Biochemist: The target is the SWIRM domain of mouse lysine-specific histone demethylase 1A.

Target sequence: VEGAAFQSRLPHDRMTSQEAACFPDIISGPQQTQKVFLFIRNRTLQLWLDNPKIQLTFEATLQQLEAPYNSDTVLVHRVHSYLERHGLINFGIYKRIKPL

Starting minibinder: SGKVRRLLRQLREKGRELGDEGRAQYYIDMVNLHAARLPEASDEDIRENARFNERKIEEVKGRDAILELAHRTALEQWQAELRRRAAQ

Predicted structure:
């Protein structure tokens, strides 16, 4: 997951100032909570960069996260939304996913 | 296309101007990734992606100049391919 942060021009092991502004509760909180944020952020980036022609939904992200990182669904949703809003995931091409 | 190349240069320069060169380069990398896949895309795929970028431009306009320019660059890339196909 460190490589995904590098490809996205982010430090893999610390929060950026933009991330601190969007997650003030996390940057001001315990180091362990910050490490959980960083893992979810890096893993979400990895999932996107592994197949950047297909939309990475919040549900797909949550399903592919391992325990214990998938237990805080609110945080996973916040991270997914942040990354999507800033074009770090889902930028550009979307392939249609056929309905059943 | 020449316009896509000009927009990519503008995107790089905007990143430099605003001190956010890494993010600008990331978007440049994504535009170039999509360029490699243009021959595989159907006309419908291209139109859908053009509409997506139009929506994103409106969402970020006035709030994020680098991301706005990135979406304008992607939009031009898809539109230029449609024009190229129409000129058969």
């Amino acid at each position: 997951v460190e490589g995904a942060a590098f490809q996205s021009r982010l430090p893999h092991d610390r929060m950026t100032s933009q991330e601190a502004a969007c997650f003030p509760d996390i940057i001001s909180g315990p180091q362990q909570t910050q490490k959980v944020f960083l893992f979810i952020r890096n893993r979400t980036l990895q999932l996107w960069l592994d197949n950047p022609k297909i939309q990475l939904t919040f549900e797909a992200t949550l399903q592919q996260l391992e325990a214990p990182y998938n237990s805080d669904t609110v945080l996973v949703h916040r991270v997914h939304s942040y990354l999507e809003r800033h074009g770090l995931i889902n930028f550009g091409i979307y392939k249609r996913i056929k309905p059943l | 296309s020449g316009k896509v190349r000009r927009l990519l240069r503008q995107l790089r320069e905007k990143g430099r101007e605003l001190g956010d060169e890494g993010r600008a380069q990331y978007y440049i990398d994504m535009v170039n990734l999509h360029a490699a896949r243009l021959p595989e895309a159907s006309d419908e795929d291209i139109r859908e992606n053009a509409r997506f970028n139009e929506r994103k431009i409106e969402e970020v306009k006035g709030r994020d100049a680098i991301l706005e320019l990135a979406h304008r660059t992607a939009l031009e890339q898809w539109q230029a391919e449609l024009r190229r196909r129409a000129a058969q």

Structural biologist: The complexes are all modelled, so structures and binding outcomes alike are predictions rather than measurements.

Biochemist: What would you expect the binder mutations Y to F at position 26 and H to Q at position 34 to do to binding?

Structural biologist: Weaken it, by prediction, so the start remains the running best. Both sit in helix 2. F26 keeps contact with target S8 and L88, but without the hydroxyl it loses hydrogen bonds to target W48 and the L88 backbone. Q34 gains bonds to the target backbone, yet the pair still falls short.

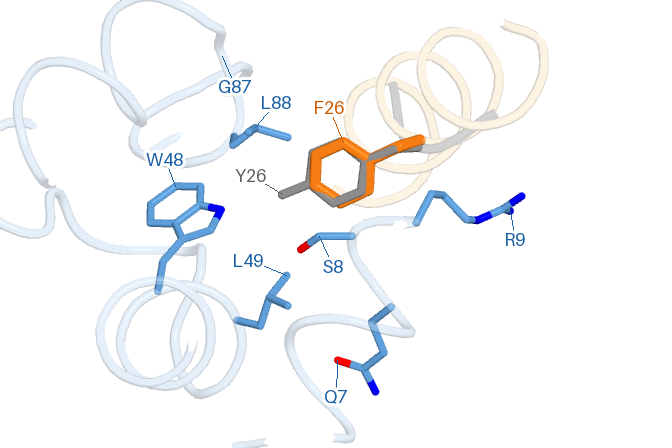
Y to F at position 26 near target S8, W48 and L88, with the old side chain gray, the new one orange and target residues blue. Only one of the repeated predictions is pictured each time, with dashes for its possible hydrogen bonds; the text counts only contacts that most of the models share.

Biochemist: Does binding rise after F to W at position 52 and L to N at position 67?

Structural biologist: No, it is predicted to fall. W52 in helix 3 reaches more of the target, including F91, and N67 in helix 4 hydrogen-bonds to target H86. However, binder Y26 loses its hold on target S8 and W48, so the new contacts may come at the expense of existing ones.

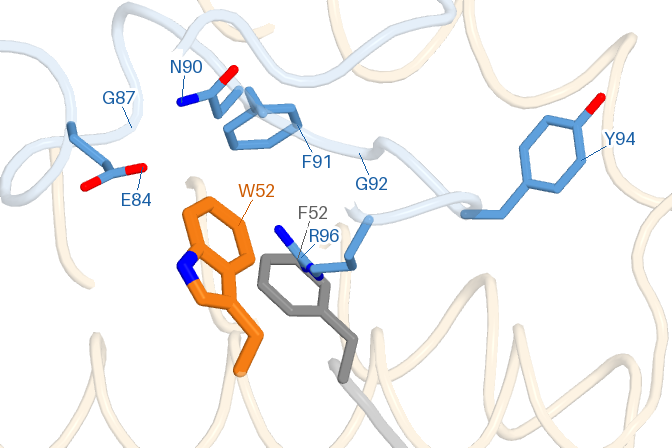
F to W at position 52, near target N90, F91 and R96.

Biochemist: How does H to Y at position 71 affect the bound state?

Structural biologist: The modelled bound state is stabilised, and this variant becomes the running best. Either ring rests against target F91 from helix 4. The larger tyrosine may cover that hydrophobic side chain better, though the contact partner is unchanged.

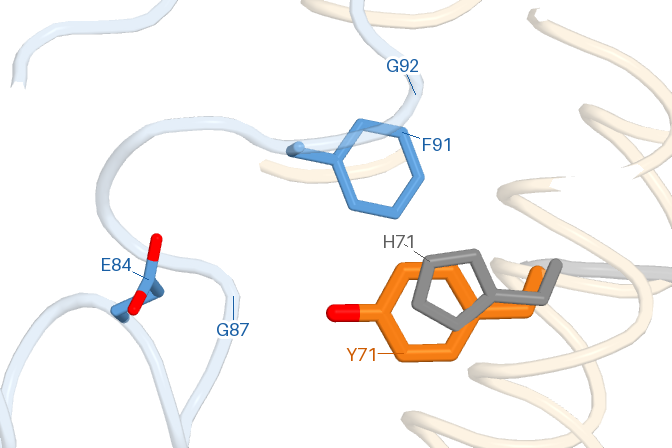
H to Y at position 71, near target F91.

Biochemist: How's binding affected by Y to F at position 27 and L to R at position 33?

Structural biologist: Negatively, in the prediction. In helix 2, F27 stays against target G87 and F91 but gives up a hydrogen bond to the H86 backbone. R33 meets target P52 as leucine does. Binder D29 also loses its salt bridge to target R9, and I can't assign the cost to either mutation.

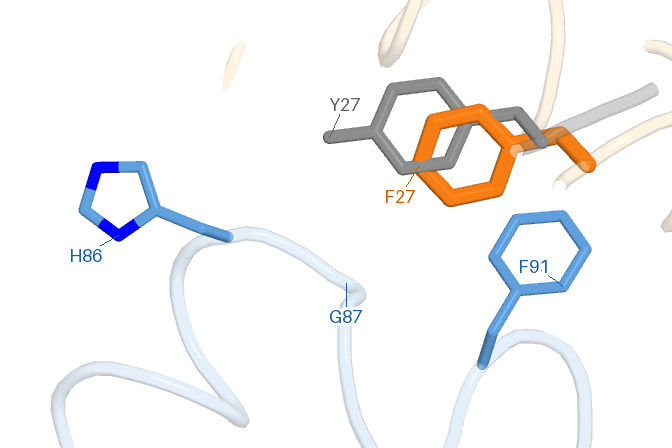
Y to F at position 27, near target H86, G87 and F91.

Biochemist: What should R to N at position 37 and W to Y at position 78 do to binding strength?

Structural biologist: The expected effect is weaker binding. N37 in helix 2 removes a positive charge beside target K53, which ought to help. In helix 4, Y78 trades tryptophan's contact with target Y94 for backbone hydrogen bonds at G92 and I93. Losing the broad ring may outweigh those gains.

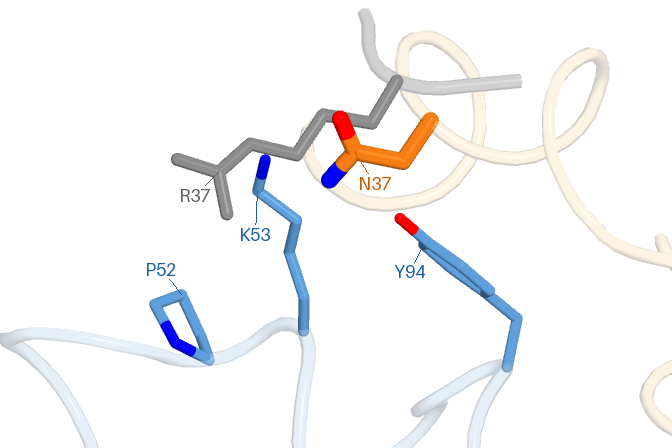
R to N at position 37, near target K53 and Y94.

Biochemist: Does Y to L at position 71 raise binding?

Structural biologist: No, predicted binding stays about flat, and Y71 is kept. Leucine also lies against target F91, suggesting that this contact needs hydrophobic surface more than an aromatic ring.

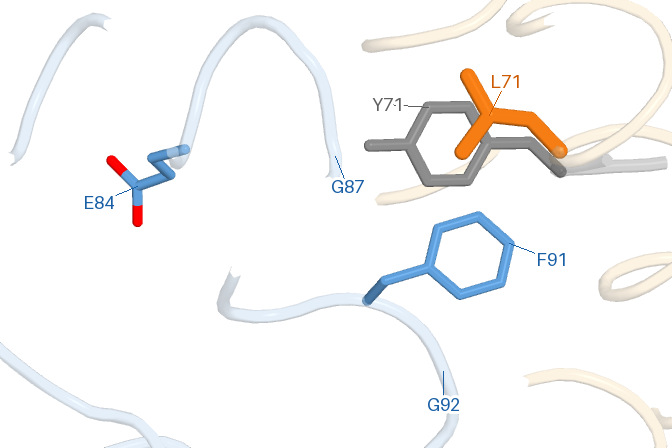
Y to L at position 71, near target F91.

Biochemist: How would you characterise the impact of Y to T at position 26 and N to Y at position 49?

Structural biologist: The computed bound state is strongly destabilised. The short T26 reaches only target S8, abandoning W48 and L88. In helix 3, Y49 touches target I93, Y94 and K95 but lacks asparagine's backbone hydrogen bonds. Two separate patches lose interactions, which may explain the large drop.

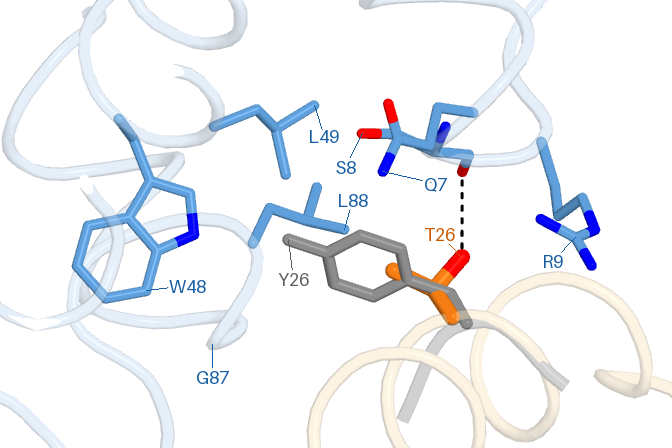
Y to T at position 26, near target S8, W48 and L88.

Biochemist: How's binding affected by A to I at position 41 and Y to V at position 71?

Structural biologist: Hardly at all, by prediction. Position 41, in a binder loop, loses its contacts with target Y94, and V71 only grazes target F91. Small gains appear elsewhere, but the contacts don't really explain the tolerance.

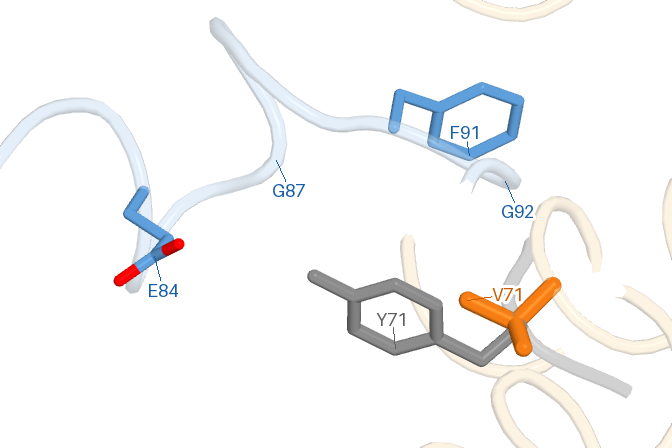
Y to V at position 71, near target F91.

Biochemist: What would you expect from D to Y at position 45 and N to I at position 49?

Structural biologist: Little change in predicted binding. I49 stays against target I93 and Y94 without its hydrogen bonds. One helical turn away, Y45 bonds to the target's Y94 backbone and covers I93 and K95, possibly compensating.

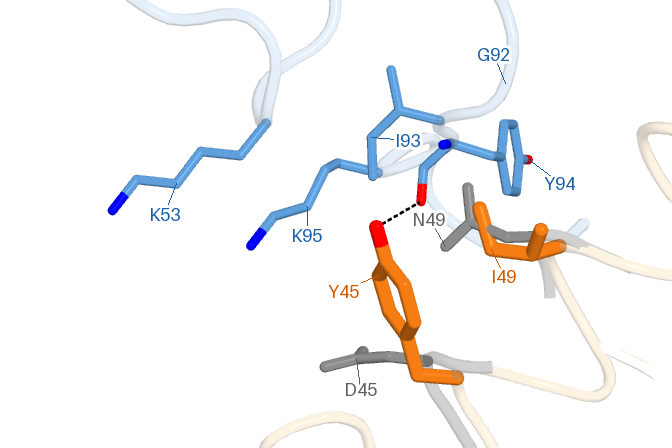
N to I at position 49 and D to Y at position 45, near target I93, Y94 and K95.

Biochemist: Does binding rise after N to M at position 49 and R to E at position 63?

Structural biologist: No, it stays roughly level in the model. M49 retains contact with target I93 and Y94 but loses the backbone bonds. E63, in a binder loop, turns a like-charge pairing with target R85 into a salt bridge. The effects may cancel, or both may be small.

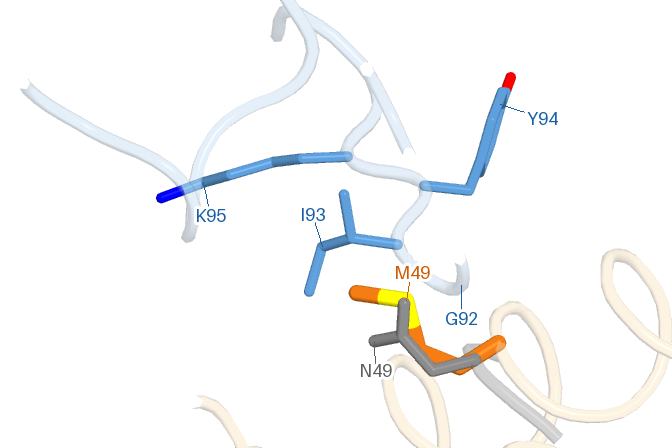
N to M at position 49, near target I93 and Y94.

Biochemist: What happens to the bound state with G to E at position 22 and W to Y at position 78?

Structural biologist: It is predicted to be destabilised, although E22 in helix 2 gains a salt bridge to target R9. Y78 again exchanges contact with target Y94 for backbone bonds. Two setbacks sharing this mutation suggest that tryptophan matters, though neither isolates it.

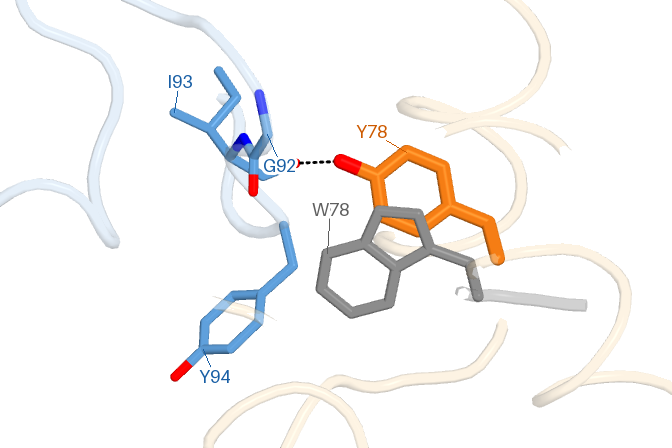
W to Y at position 78, near target G92, I93 and Y94.

Biochemist: How's binding affected by F to D at position 52 and R to D at position 55?

Structural biologist: Probably negatively, though the prediction is uncertain. In helix 3, D52 forms a salt bridge with target R96, while D55 removes a like charge near it but makes no lasting contact. Better charge matching may not repay the loss of phenylalanine against target G92 and I93.

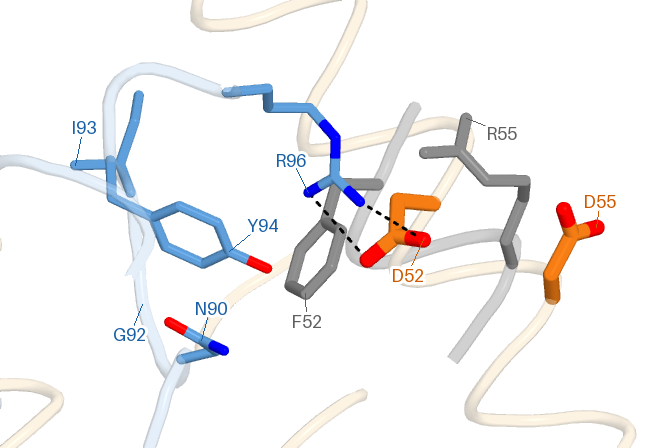
F to D at position 52 and R to D at position 55, near target G92, I93 and R96.

Biochemist: What would Y to K at position 26 and W to V at position 78 do to binding?

Structural biologist: Weaken it greatly, according to the prediction. K26 still lies along target S8 and L88 but loses both hydrogen bonds and brings positive charge near target R9. The small V78 touches target I93 instead of Y94. Removing either aromatic side chain could contribute.

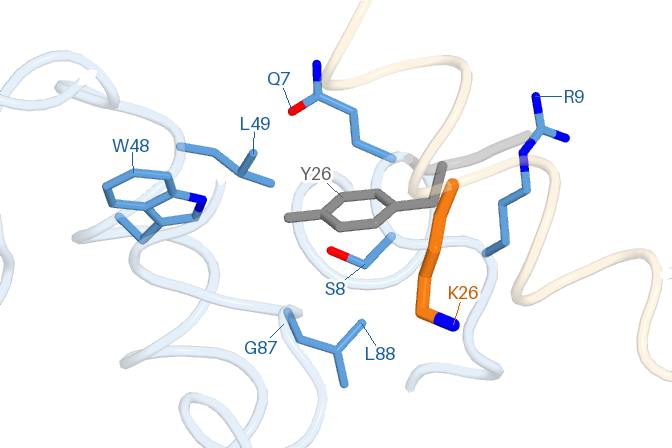
Y to K at position 26, near target R9, W48 and L88.

Biochemist: Does binding rise after A to F at position 41 and A to Q at position 74?

Structural biologist: Yes, predicted binding rises, and both join Y71 in the running best. F41 leaves target Y94 to lie against K53 and I93, while Q74 in helix 4 keeps alanine's contact with target F91. Binder N53 and W78 also gain bonds to the target's G92 backbone. The larger side chains may fill spare space, but their contributions can't be separated.

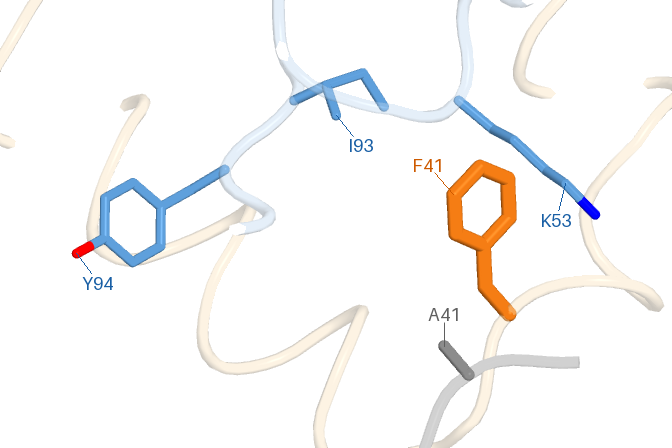
A to F at position 41, near target K53, I93 and Y94.

Biochemist: How would you characterise the bound state after Y to F at position 27 and R to N at position 37?

Structural biologist: Slightly stabilised in the model, so both are carried forward. F27 loses the bond to target H86 but stays against G87 and F91. N37 touches target K53 without arginine's like charge, a plausible benefit. Each mutation also appears in a poorer variant, so partners and background seem to matter.

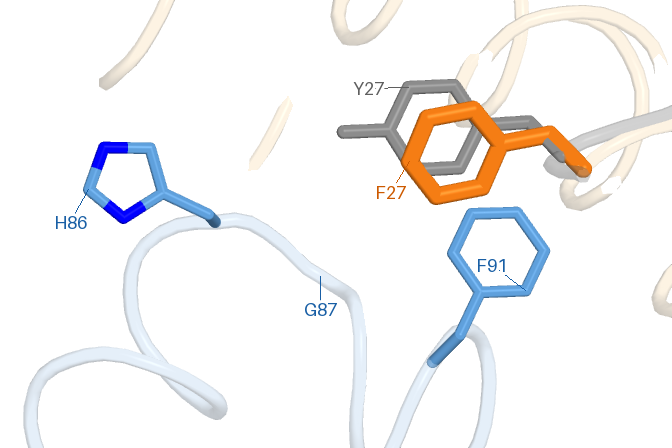
Y to F at position 27, near target H86, G87 and F91.

Biochemist: How's binding affected by L to R at position 33 and D to E at position 45?

Structural biologist: It isn't much, by prediction, and the running best stands. R33 keeps contact with target P52, and the longer E45 reaches target K95 for a salt bridge. The binder shifts, however, and its F41 loses target K53, so gains and losses may balance.

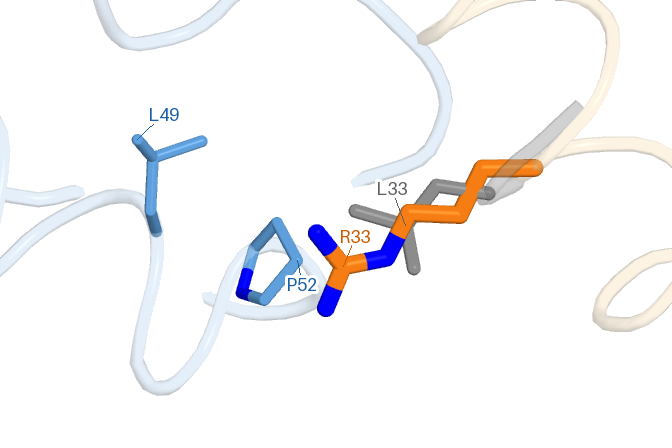
L to R at position 33, near target L49 and P52.

Biochemist: What would you expect from D to E at position 45 and E to H at position 48?

Structural biologist: About the same computed binding. Here E45 pairs with target R96, and H48, also in helix 3, settles against target Y94 and I97. Elsewhere the salt bridge from binder D29 to target R9 disappears, perhaps offsetting these additions.

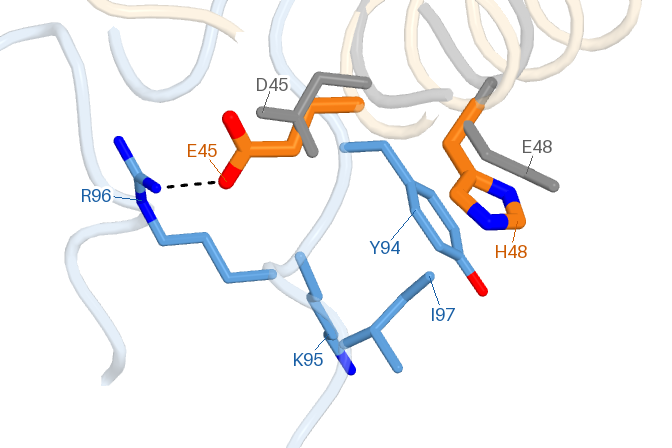
E to H at position 48 and D to E at position 45, near target Y94, R96 and I97.

Biochemist: Does binding rise after M to V at position 30 and W to Q at position 78?

Structural biologist: No, it falls in the model. In helix 2, methionine spans target W48 and F91, whereas the shorter valine reaches only F91. Q78 merely brushes target G92 and I93, where tryptophan supplies a hydrogen bond and close contact. Both mutations plausibly bury less hydrophobic surface.

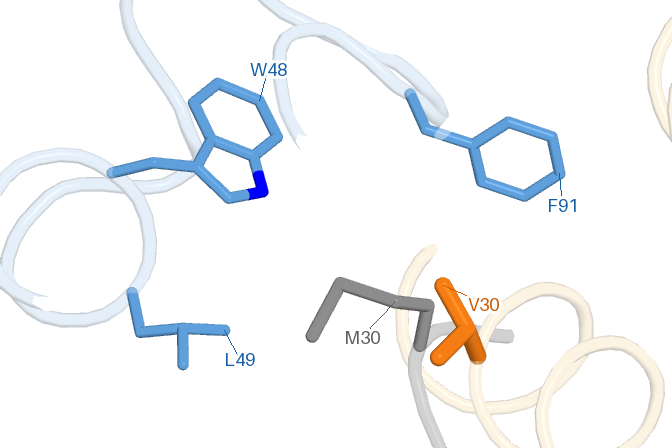
M to V at position 30, near target W48 and F91.

Biochemist: What is the impact of Y to L at position 26 on the bound state?

Structural biologist: Its predicted stability is essentially unaltered, and Y26 stays. Leucine retains only the contact with target S8, so tyrosine's hydrogen bonds appear dispensable. Hydrophobic bulk may suffice, and the partner mutations may account for some or all of the earlier losses involving this position.

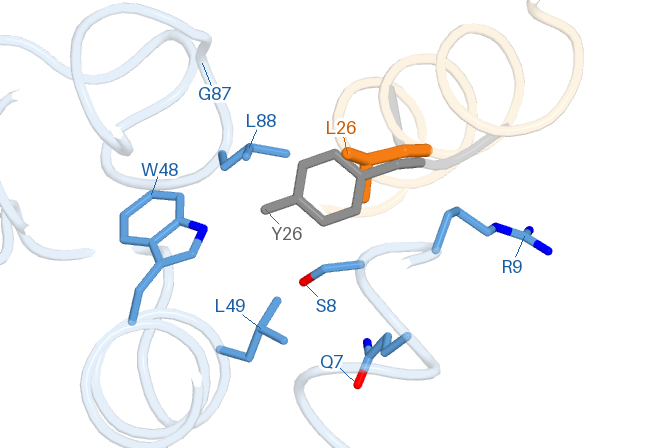
Y to L at position 26, near target S8, W48 and L88.

Biochemist: Which design is best overall?

Structural biologist: The one carrying F27, N37, F41, Y71 and Q74. It is predicted to bind far better than the start, with a confidently modelled interface.

Its sequence: SGKVRRLLRQLREKGRELGDEGRAQYFIDMVNLHAANLPEFSDEDIRENARFNERKIEEVKGRDAILELAYRTQLEQWQAELRRRAAQ

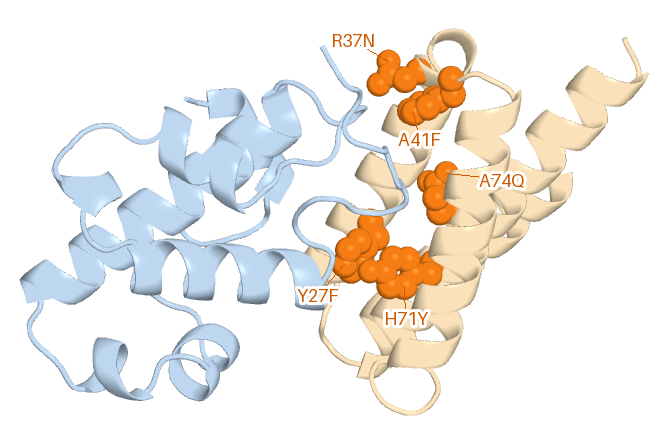
The whole final complex, with the target pale blue, the binder pale orange and side chains that differ from the start as orange spheres.

Biochemist: What does this target want from a binder?

Structural biologist: The predictions favor covering the target loop from F91 to Y94. Binder F27, M30, V31, A70, Y71 and Q74 surround target F91. At position 71, tyrosine beats histidine and leucine does about as well, while position 30 seems to suit a long hydrophobic side chain. Large aromatics at binder positions 41, 52 and 78 meet target I93, though their support comes from paired mutations. Binder H34, N49, N53 and W78 hydrogen-bond to that loop's backbone, although N49 is replaceable in some combinations.

Around this core, the predictions favor tyrosine or leucine at binder position 26 and perhaps a neutral residue at 37, beside target K53. Acidic D29 and E40 on the binder pair with target R9 and K53. The variants caution against shrinking binder M30 or W78, trading F52 for a charge, or putting threonine or lysine at 26. They also discourage counting on extra salt bridges or hydrogen bonds, which repeatedly appear without improving predicted binding.